User: The target is a glutaredoxin domain-containing protein from Triticum.

Target sequence: MVSSTNEVRRTVQERPVVVVGRPECCLAVVARHLLLRQGVNPAVLEVSYDADPATLVYALRSKDDNTKLVTDVAFPVVFVGGRLLGGLDRLITMHIAEELVPLLRQAGALWL

Starting nanobody, numbered sequentially along the chain: QVQLQESGGGLVQAGGSLRLSCTASGRTSSIFLMGWFRQAPGKEREFVATVFLIDGFTDYADSVKGRFTISRDNAKNTVYLQMNSLKPEDTAVYYCAAIAIYSGRGRSAEEYWGQGTQVTVSS

Modelled complex:
Amino acid sequence: MVSSTNEVRRTVQERPVVVVGRPECCLAVVARHLLLRQGVNPAVLEVSYDADPATLVYALRSKDDNTKLVTDVAFPVVFVGGRLLGGLDRLITMHIAEELVPLLRQAGALWL
Amino acid sequence: QVQLQESGGGLVQAGGSLRLSCTASGRTSSIFLMGWFRQAPGKEREFVATVFLIDGFTDYADSVKGRFTISRDNAKNTVYLQMNSLKPEDTAVYYCAAIAIYSGRGRSAEEYWGQGTQVTVSS
């Protein structure tokens, strides 16, 4: 039920969209529903209740992806195309700006 | 910065209907969606229904599809949950929730909850 960091890393590499949250995270439900309405069924993973989102994101970054250290991230954390998109606020912001569907297409989550 | 006030709970016979209301106050222009969750004794809180306030899109848990309808009255900052064909397993405290998005440094999504309203469905 609760996923390890290695399981999260593997899923982020294998699935075009991954939502990671704490158990019983209502915001993760909202993130999933926003993606489903676009036609994307994300992988939804739960991590330990005491997991720190900034620590998790840092652990999942690639060695050659040194663009920034993210310290203001909160669960749920969304990955698209193997890369951090951000939290629910970022997902909603991109949706409102009509940028979410193009991003999902680029990541292979949507064909058309 | 957002306050939610639920009403409309109560005791009803199986097969009956209730309508829950949730009125938002405060910084309501920041609310992106509102919805309902419920929690029965000894169980985890579960999703029931949501409505996106920008476009009216609705979604429902499988267990309530076809029986429950969420709707909104933008003029009153109120959402409703019409619950029909009620069953004993719908007995729970129903919580209104709102997700607000605040502009500014590091944009954040904040969740707000009402105090809950009891719905009891007797057989």

All structures and binding outcomes here are predictions from modelled complexes, not measurements.

The first variant makes two replacements in the binder, L33W in CDR1 and F52L in CDR2. L33 rests against the target's V30, and F52 against its L34. Is this a predicted improvement or a regression?

Reply: An improvement, so it becomes the reference. W33 keeps V30, while L52 reaches the target's R37 as well as L34. The binder's D59 loses a hydrogen bond to the target's H33, but its F37 and T50 gain contacts. Trading bulk between the loops may seat the binder better, though neither replacement can be credited alone.

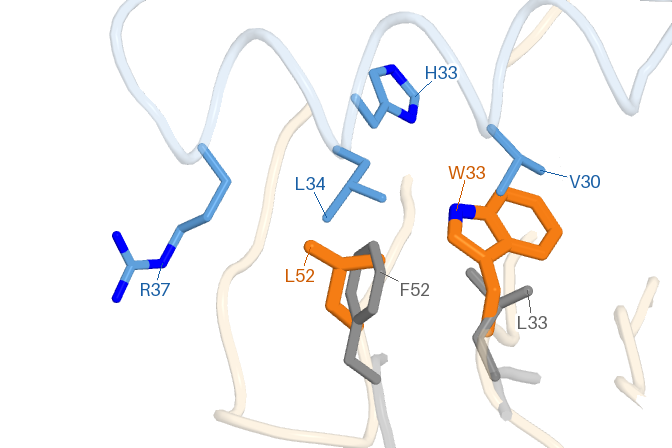
L33W and F52L beside target V30, H33, L34 and R37, with old side chains gray, new ones orange and target residues blue. Only one of the repeated predictions is pictured each time, with dashes for its possible hydrogen bonds; the text counts only contacts that most of the models share.

User: In CDR3, R107 only grazes the target's D89, and A109 touches its L88. Characterise the predicted effect of R107I with A109H.

Reply: Favourable: modelled binding improves, and this is the new reference. I107 lies against the target's I92 and T93. H109 contacts L27 and L88 and hydrogen-bonds to D89, including through backbone. The pair probably helps by covering nonpolar surface while giving the acid a polar partner.

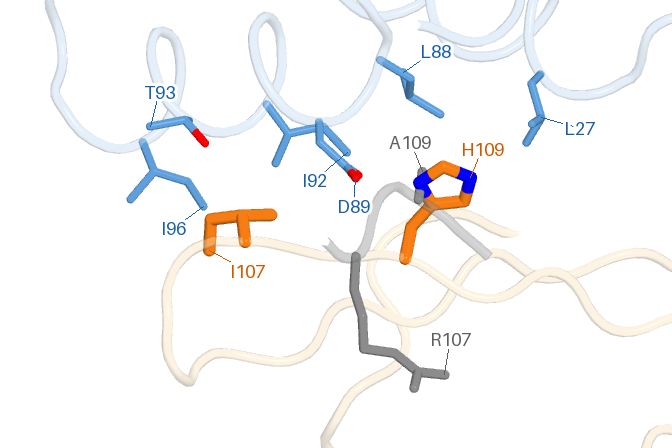
R107I and A109H with target L27, L88, D89, I92, T93 and I96.

User: Between them, the binder's S108 hardly meets the target's D89. Is S108K likely to hurt the interaction?

Reply: No, it probably stays the same, and the reference stands. The lysine remains marginal to D89, forming no salt bridge, and the binder's W33 loses a contact with the target's C26.

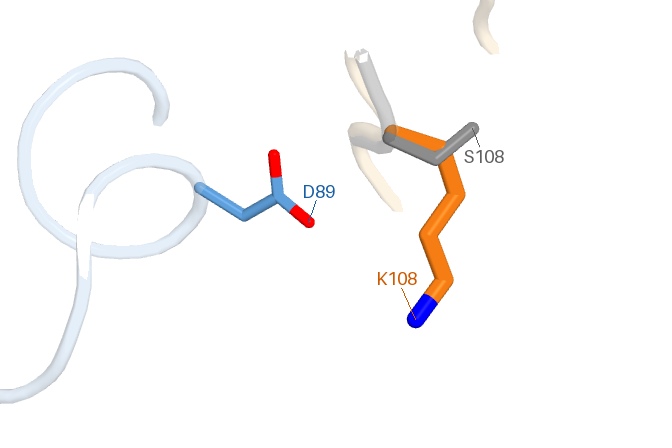
S108K near target D89.

User: Is binding predicted to be better with S108P, at that same peripheral serine?

Reply: No, far worse. Proline also just brushes D89, but neighbouring I107 comes away from the target's I92 and T93, and W33 from C26. Since lysine is tolerated, the likely problem is proline's restriction of the loop backbone.

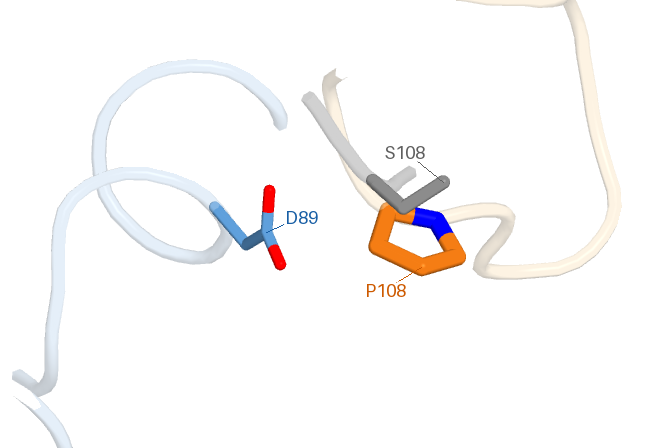
S108P near target D89.

User: In the reference, CDR1's F32 touches the target's L34, I92 and H95. What is the expected affinity change for F32W?

Reply: An increase, and the reference now includes W32. It keeps I92 and H95 and exchanges L34 for I96. The binder's W33 also gains I92, and I107 gains D89 and I96, although a few contacts elsewhere go. The larger ring seems to consolidate a hydrophobic cluster on this target helix.

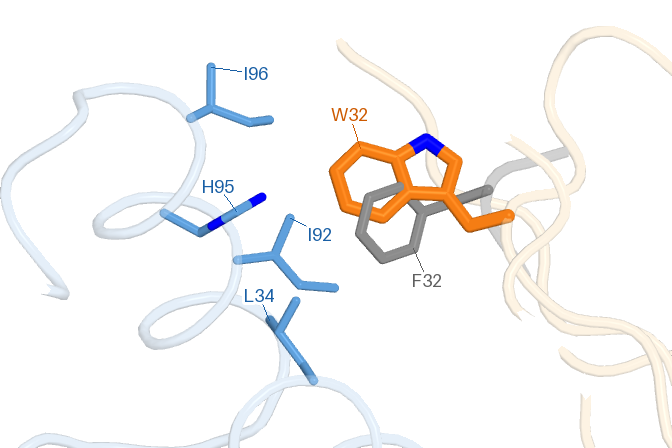
F32W with target L34, I92, H95 and I96.

User: V51 in CDR2 has only a glancing contact with the target's H33. Does V51W reduce predicted binding?

Reply: Yes, greatly. W51 gets no more involved with H33, and amid scattered gains, the binder's I107 loses D89 and its E111 loses C26. These contacts hardly explain such a drop. Position 51 usually faces a nanobody's core, where tryptophan may not fit.

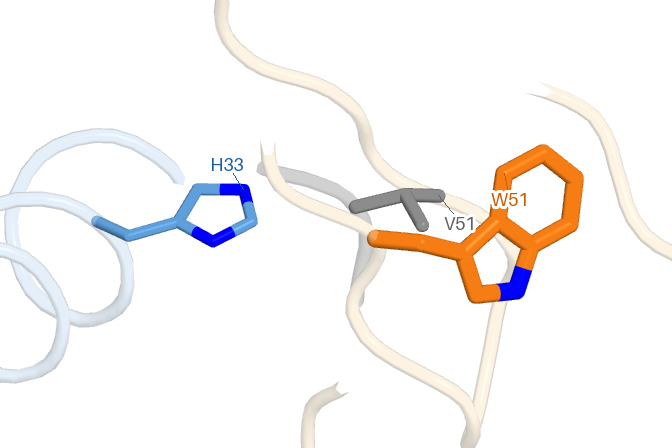
V51W near target H33.

User: I101 in CDR3 sits against the target's I92. Is I101M a predicted improvement or a regression over the reference?

Reply: A large regression. M101 reaches both I92 and I96, but the binder's W33 loses I92, and I107 and H109 both lose packing against D89. The longer, flexible chain may crowd its neighbours out of place.

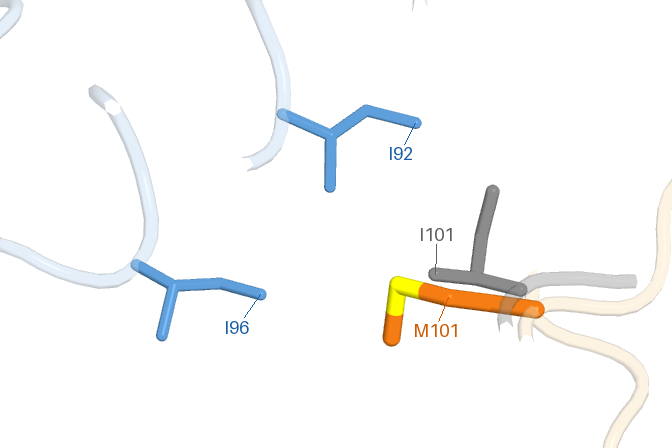
I101M with target I92 and I96.

User: CDR2's T58 scarcely reaches the target's H33, while I107 covers its D89, I92, T93 and I96. Characterise the predicted effect of T58S with I107Y.

Reply: Unfavourable: modelled binding suffers. S58 remains peripheral, Y107 keeps only T93 and I96, and H109 no longer packs against D89. A flat ring may fit here less well than isoleucine, though T58S could contribute.

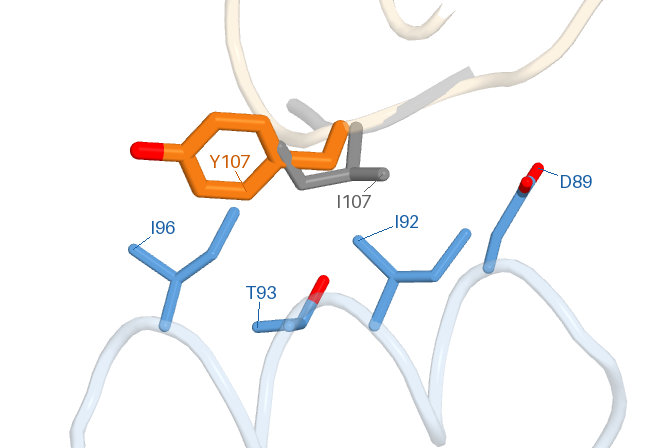
I107Y with target D89, I92, T93 and I96.

User: Is V51I with I107T likely to hurt? V51 is at the fringe of the target's H33, and I107 has those same contacts.

Reply: Yes, it likely hurts. I51 stays at the fringe. T107 keeps I92 and hydrogen-bonds to T93, but gives up D89 and I96. The new bond may not repay the lost nonpolar coverage, though V51I's share is unknown.

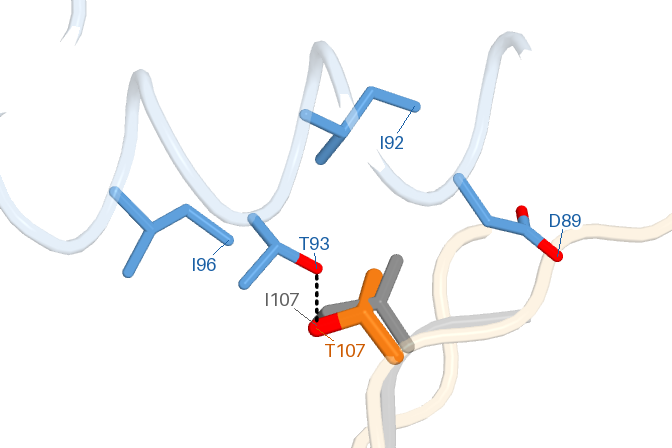
I107T with target D89, I92, T93 and I96.

User: CDR2's F57 lies across the target's H33, L36 and R37, with a backbone hydrogen bond to H33. CDR3's E111 touches its C26. Is predicted binding better with F57E and E111K?

Reply: No, far worse. The modelling finds no reliable binding arrangement, so new contacts cannot be described. Putting a charge in place of a well-packed ring is a plausible cause, but so is the charge reversal at 111.

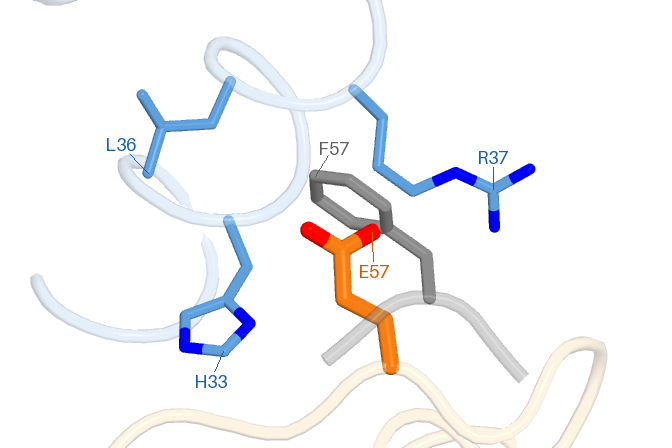
F57E with target H33, L36 and R37.

User: Near F57 and its contacts, the binder's D59 forms a salt bridge with the target's R32. What is the expected affinity change for F57Y with D59K?

Reply: A large decrease, again without a trustworthy model of the complex. Lysine would put a positive charge beside R32 where there was a salt bridge. That looks more disruptive than tyrosine's added hydroxyl, but the two are not separated.

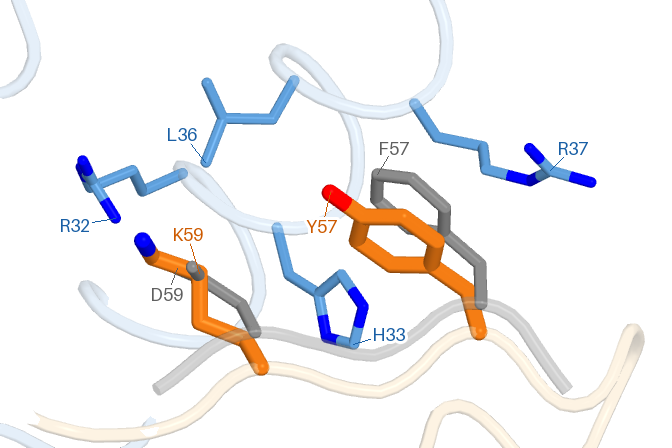
F57Y and D59K with target R32, H33, L36 and R37.

User: I99, at the start of CDR3, contacts the target's V30. Does I99P reduce predicted binding?

Reply: Yes, sharply. P99 touches C26 and L27 as well as V30, yet the binder's W32 loses I96, W33 loses I92 and I107 loses T93. Proline may distort the base of the loop and unsettle the hydrophobic cluster.

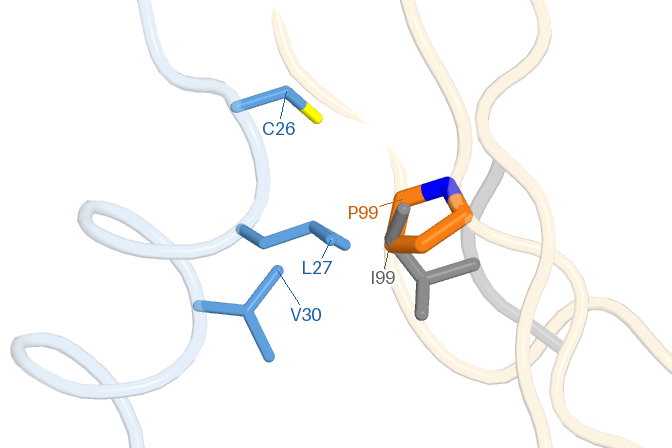
I99P with target C26, L27 and V30.

User: The binder's W33 now touches the target's V30, H33 and I92 and hydrogen-bonds to H33. CDR2's D55 packs and forms a salt bridge with its R37. Is W33L with D55G a predicted improvement or a regression?

Reply: A large regression, and the binder shifts on the target. L33 retains only V30, while G55 makes no consistent contact. Two anchors are probably weakened at once, and the contacts gained in the new orientation do not compensate.

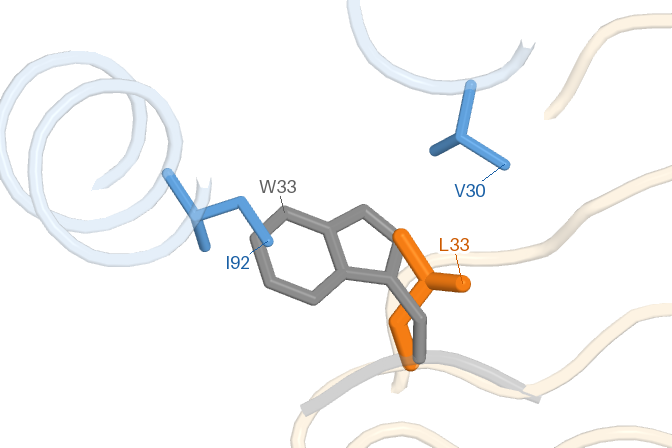
W33L with target V30 and I92, the earlier binder superimposed on the new pose.

User: W32 sits on the target's I92, H95 and I96, and V51 skims its H33. Characterise the predicted effect of W32F with V51I.

Reply: Unfavourable: modelled binding falls. F32 touches L34 and I92, and I51 remains marginal. The binder's W33 loses I92, and I107 loses D89 and I96, undoing the gains seen with F32W. That suggests the smaller ring is at least partly responsible.

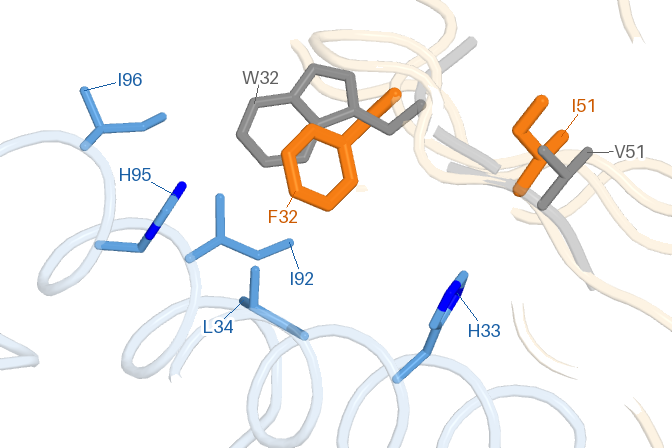
W32F and V51I with target H33, L34, I92, H95 and I96.

User: D55 pairs with the target's R37, and I99 rests on its V30. Is D55N with I99K likely to hurt the interaction?

Reply: Yes, it likely hurts a great deal, and no convincing complex emerges. Asparagine lacks the charge for the salt bridge, and lysine brings a charge to a nonpolar patch. Either could be the cause.

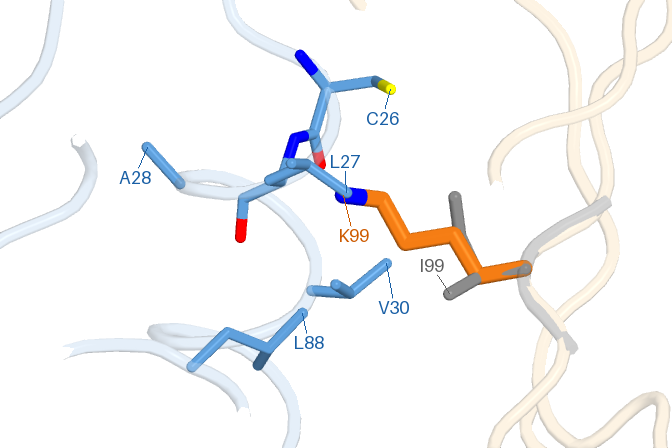
I99K laid onto the reference's pose, with target C26, L27, A28, V30 and L88.

User: The binder's L52 leans on the target's R37, and I101 on its I92. Is predicted binding better with L52E and I101V?

Reply: No, far worse. E52 adds a salt bridge to R37 and V101 still touches I92, but W32 loses H95 and W33 loses its hydrogen bond to H33. A second acid near D55 may be costly, or valine may support the tryptophans less well.

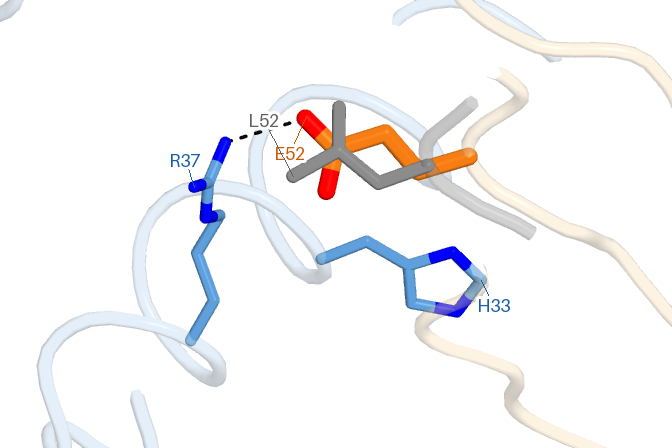
L52E with target H33 and R37.

User: Back in CDR3, S108 has just its faint contact with the target's D89. What is the expected affinity change for S108R?

Reply: None to speak of, so the reference keeps serine. Arginine, like lysine, stays marginal to D89, suggesting that this side chain points mostly toward solvent.

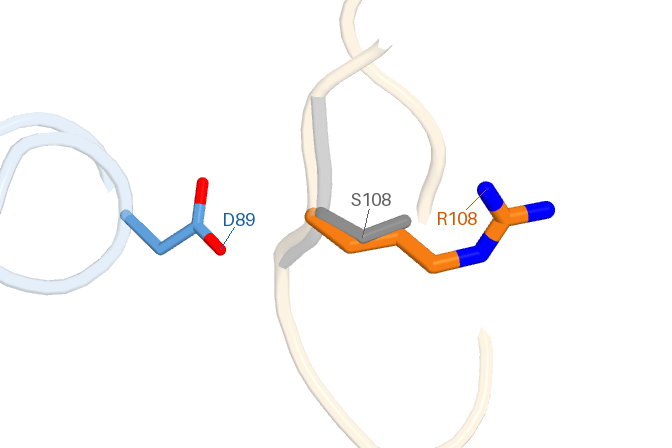
S108R near target D89.

User: Which design is best overall?

Reply: The reference carrying F32W, L33W, F52L, R107I and A109H. It is predicted to bind far better than the starting nanobody, with a confidently modelled interface.

Final sequence: QVQLQESGGGLVQAGGSLRLSCTASGRTSSIWWMGWFRQAPGKEREFVATVLLIDGFTDYADSVKGRFTISRDNAKNTVYLQMNSLKPEDTAVYYCAAIAIYSGRGISHEEYWGQGTQVTVSS

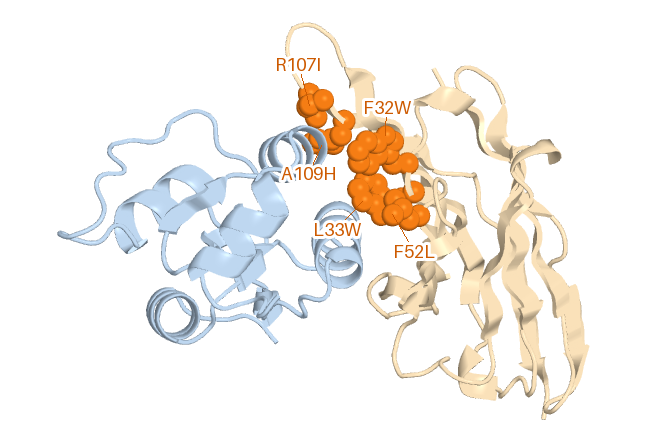
The whole final complex, with the target pale blue, the binder pale orange and side chains that differ from the start as orange spheres.

User: What does this target want from a binder?

Reply: The predictions favor a closely fitted hydrophobic cluster around the target's I92, H95 and I96: tryptophan at binder positions 32 and 33, and isoleucine at 101 and 107. W32 has the clearest support, since it helps as a single replacement. H109 adds a hydrogen bond to the target's D89 while covering L27 and L88.

Along the target helix from C26 to R37, they favor nonpolar I99 on V30, W33 bonding to H33, L52 on R37, and aromatic F57 across H33, L36 and R37. The binder's acids D55 and D59 pair with R37 and R32, though their importance is inferred from double replacements. Framework residues F37, F47 and W113, never varied, cover the target's C26 and V29.

The predictions argue against proline at 99 or 108, tryptophan at 51 and methionine at 101. Less certainly, they disfavor charges at 52, 57 or 99, loss of either acid, and tyrosine or threonine at 107. Position 108 accepts lysine or arginine without benefit. An extra contact is not worth having if it displaces the neighbouring side chains.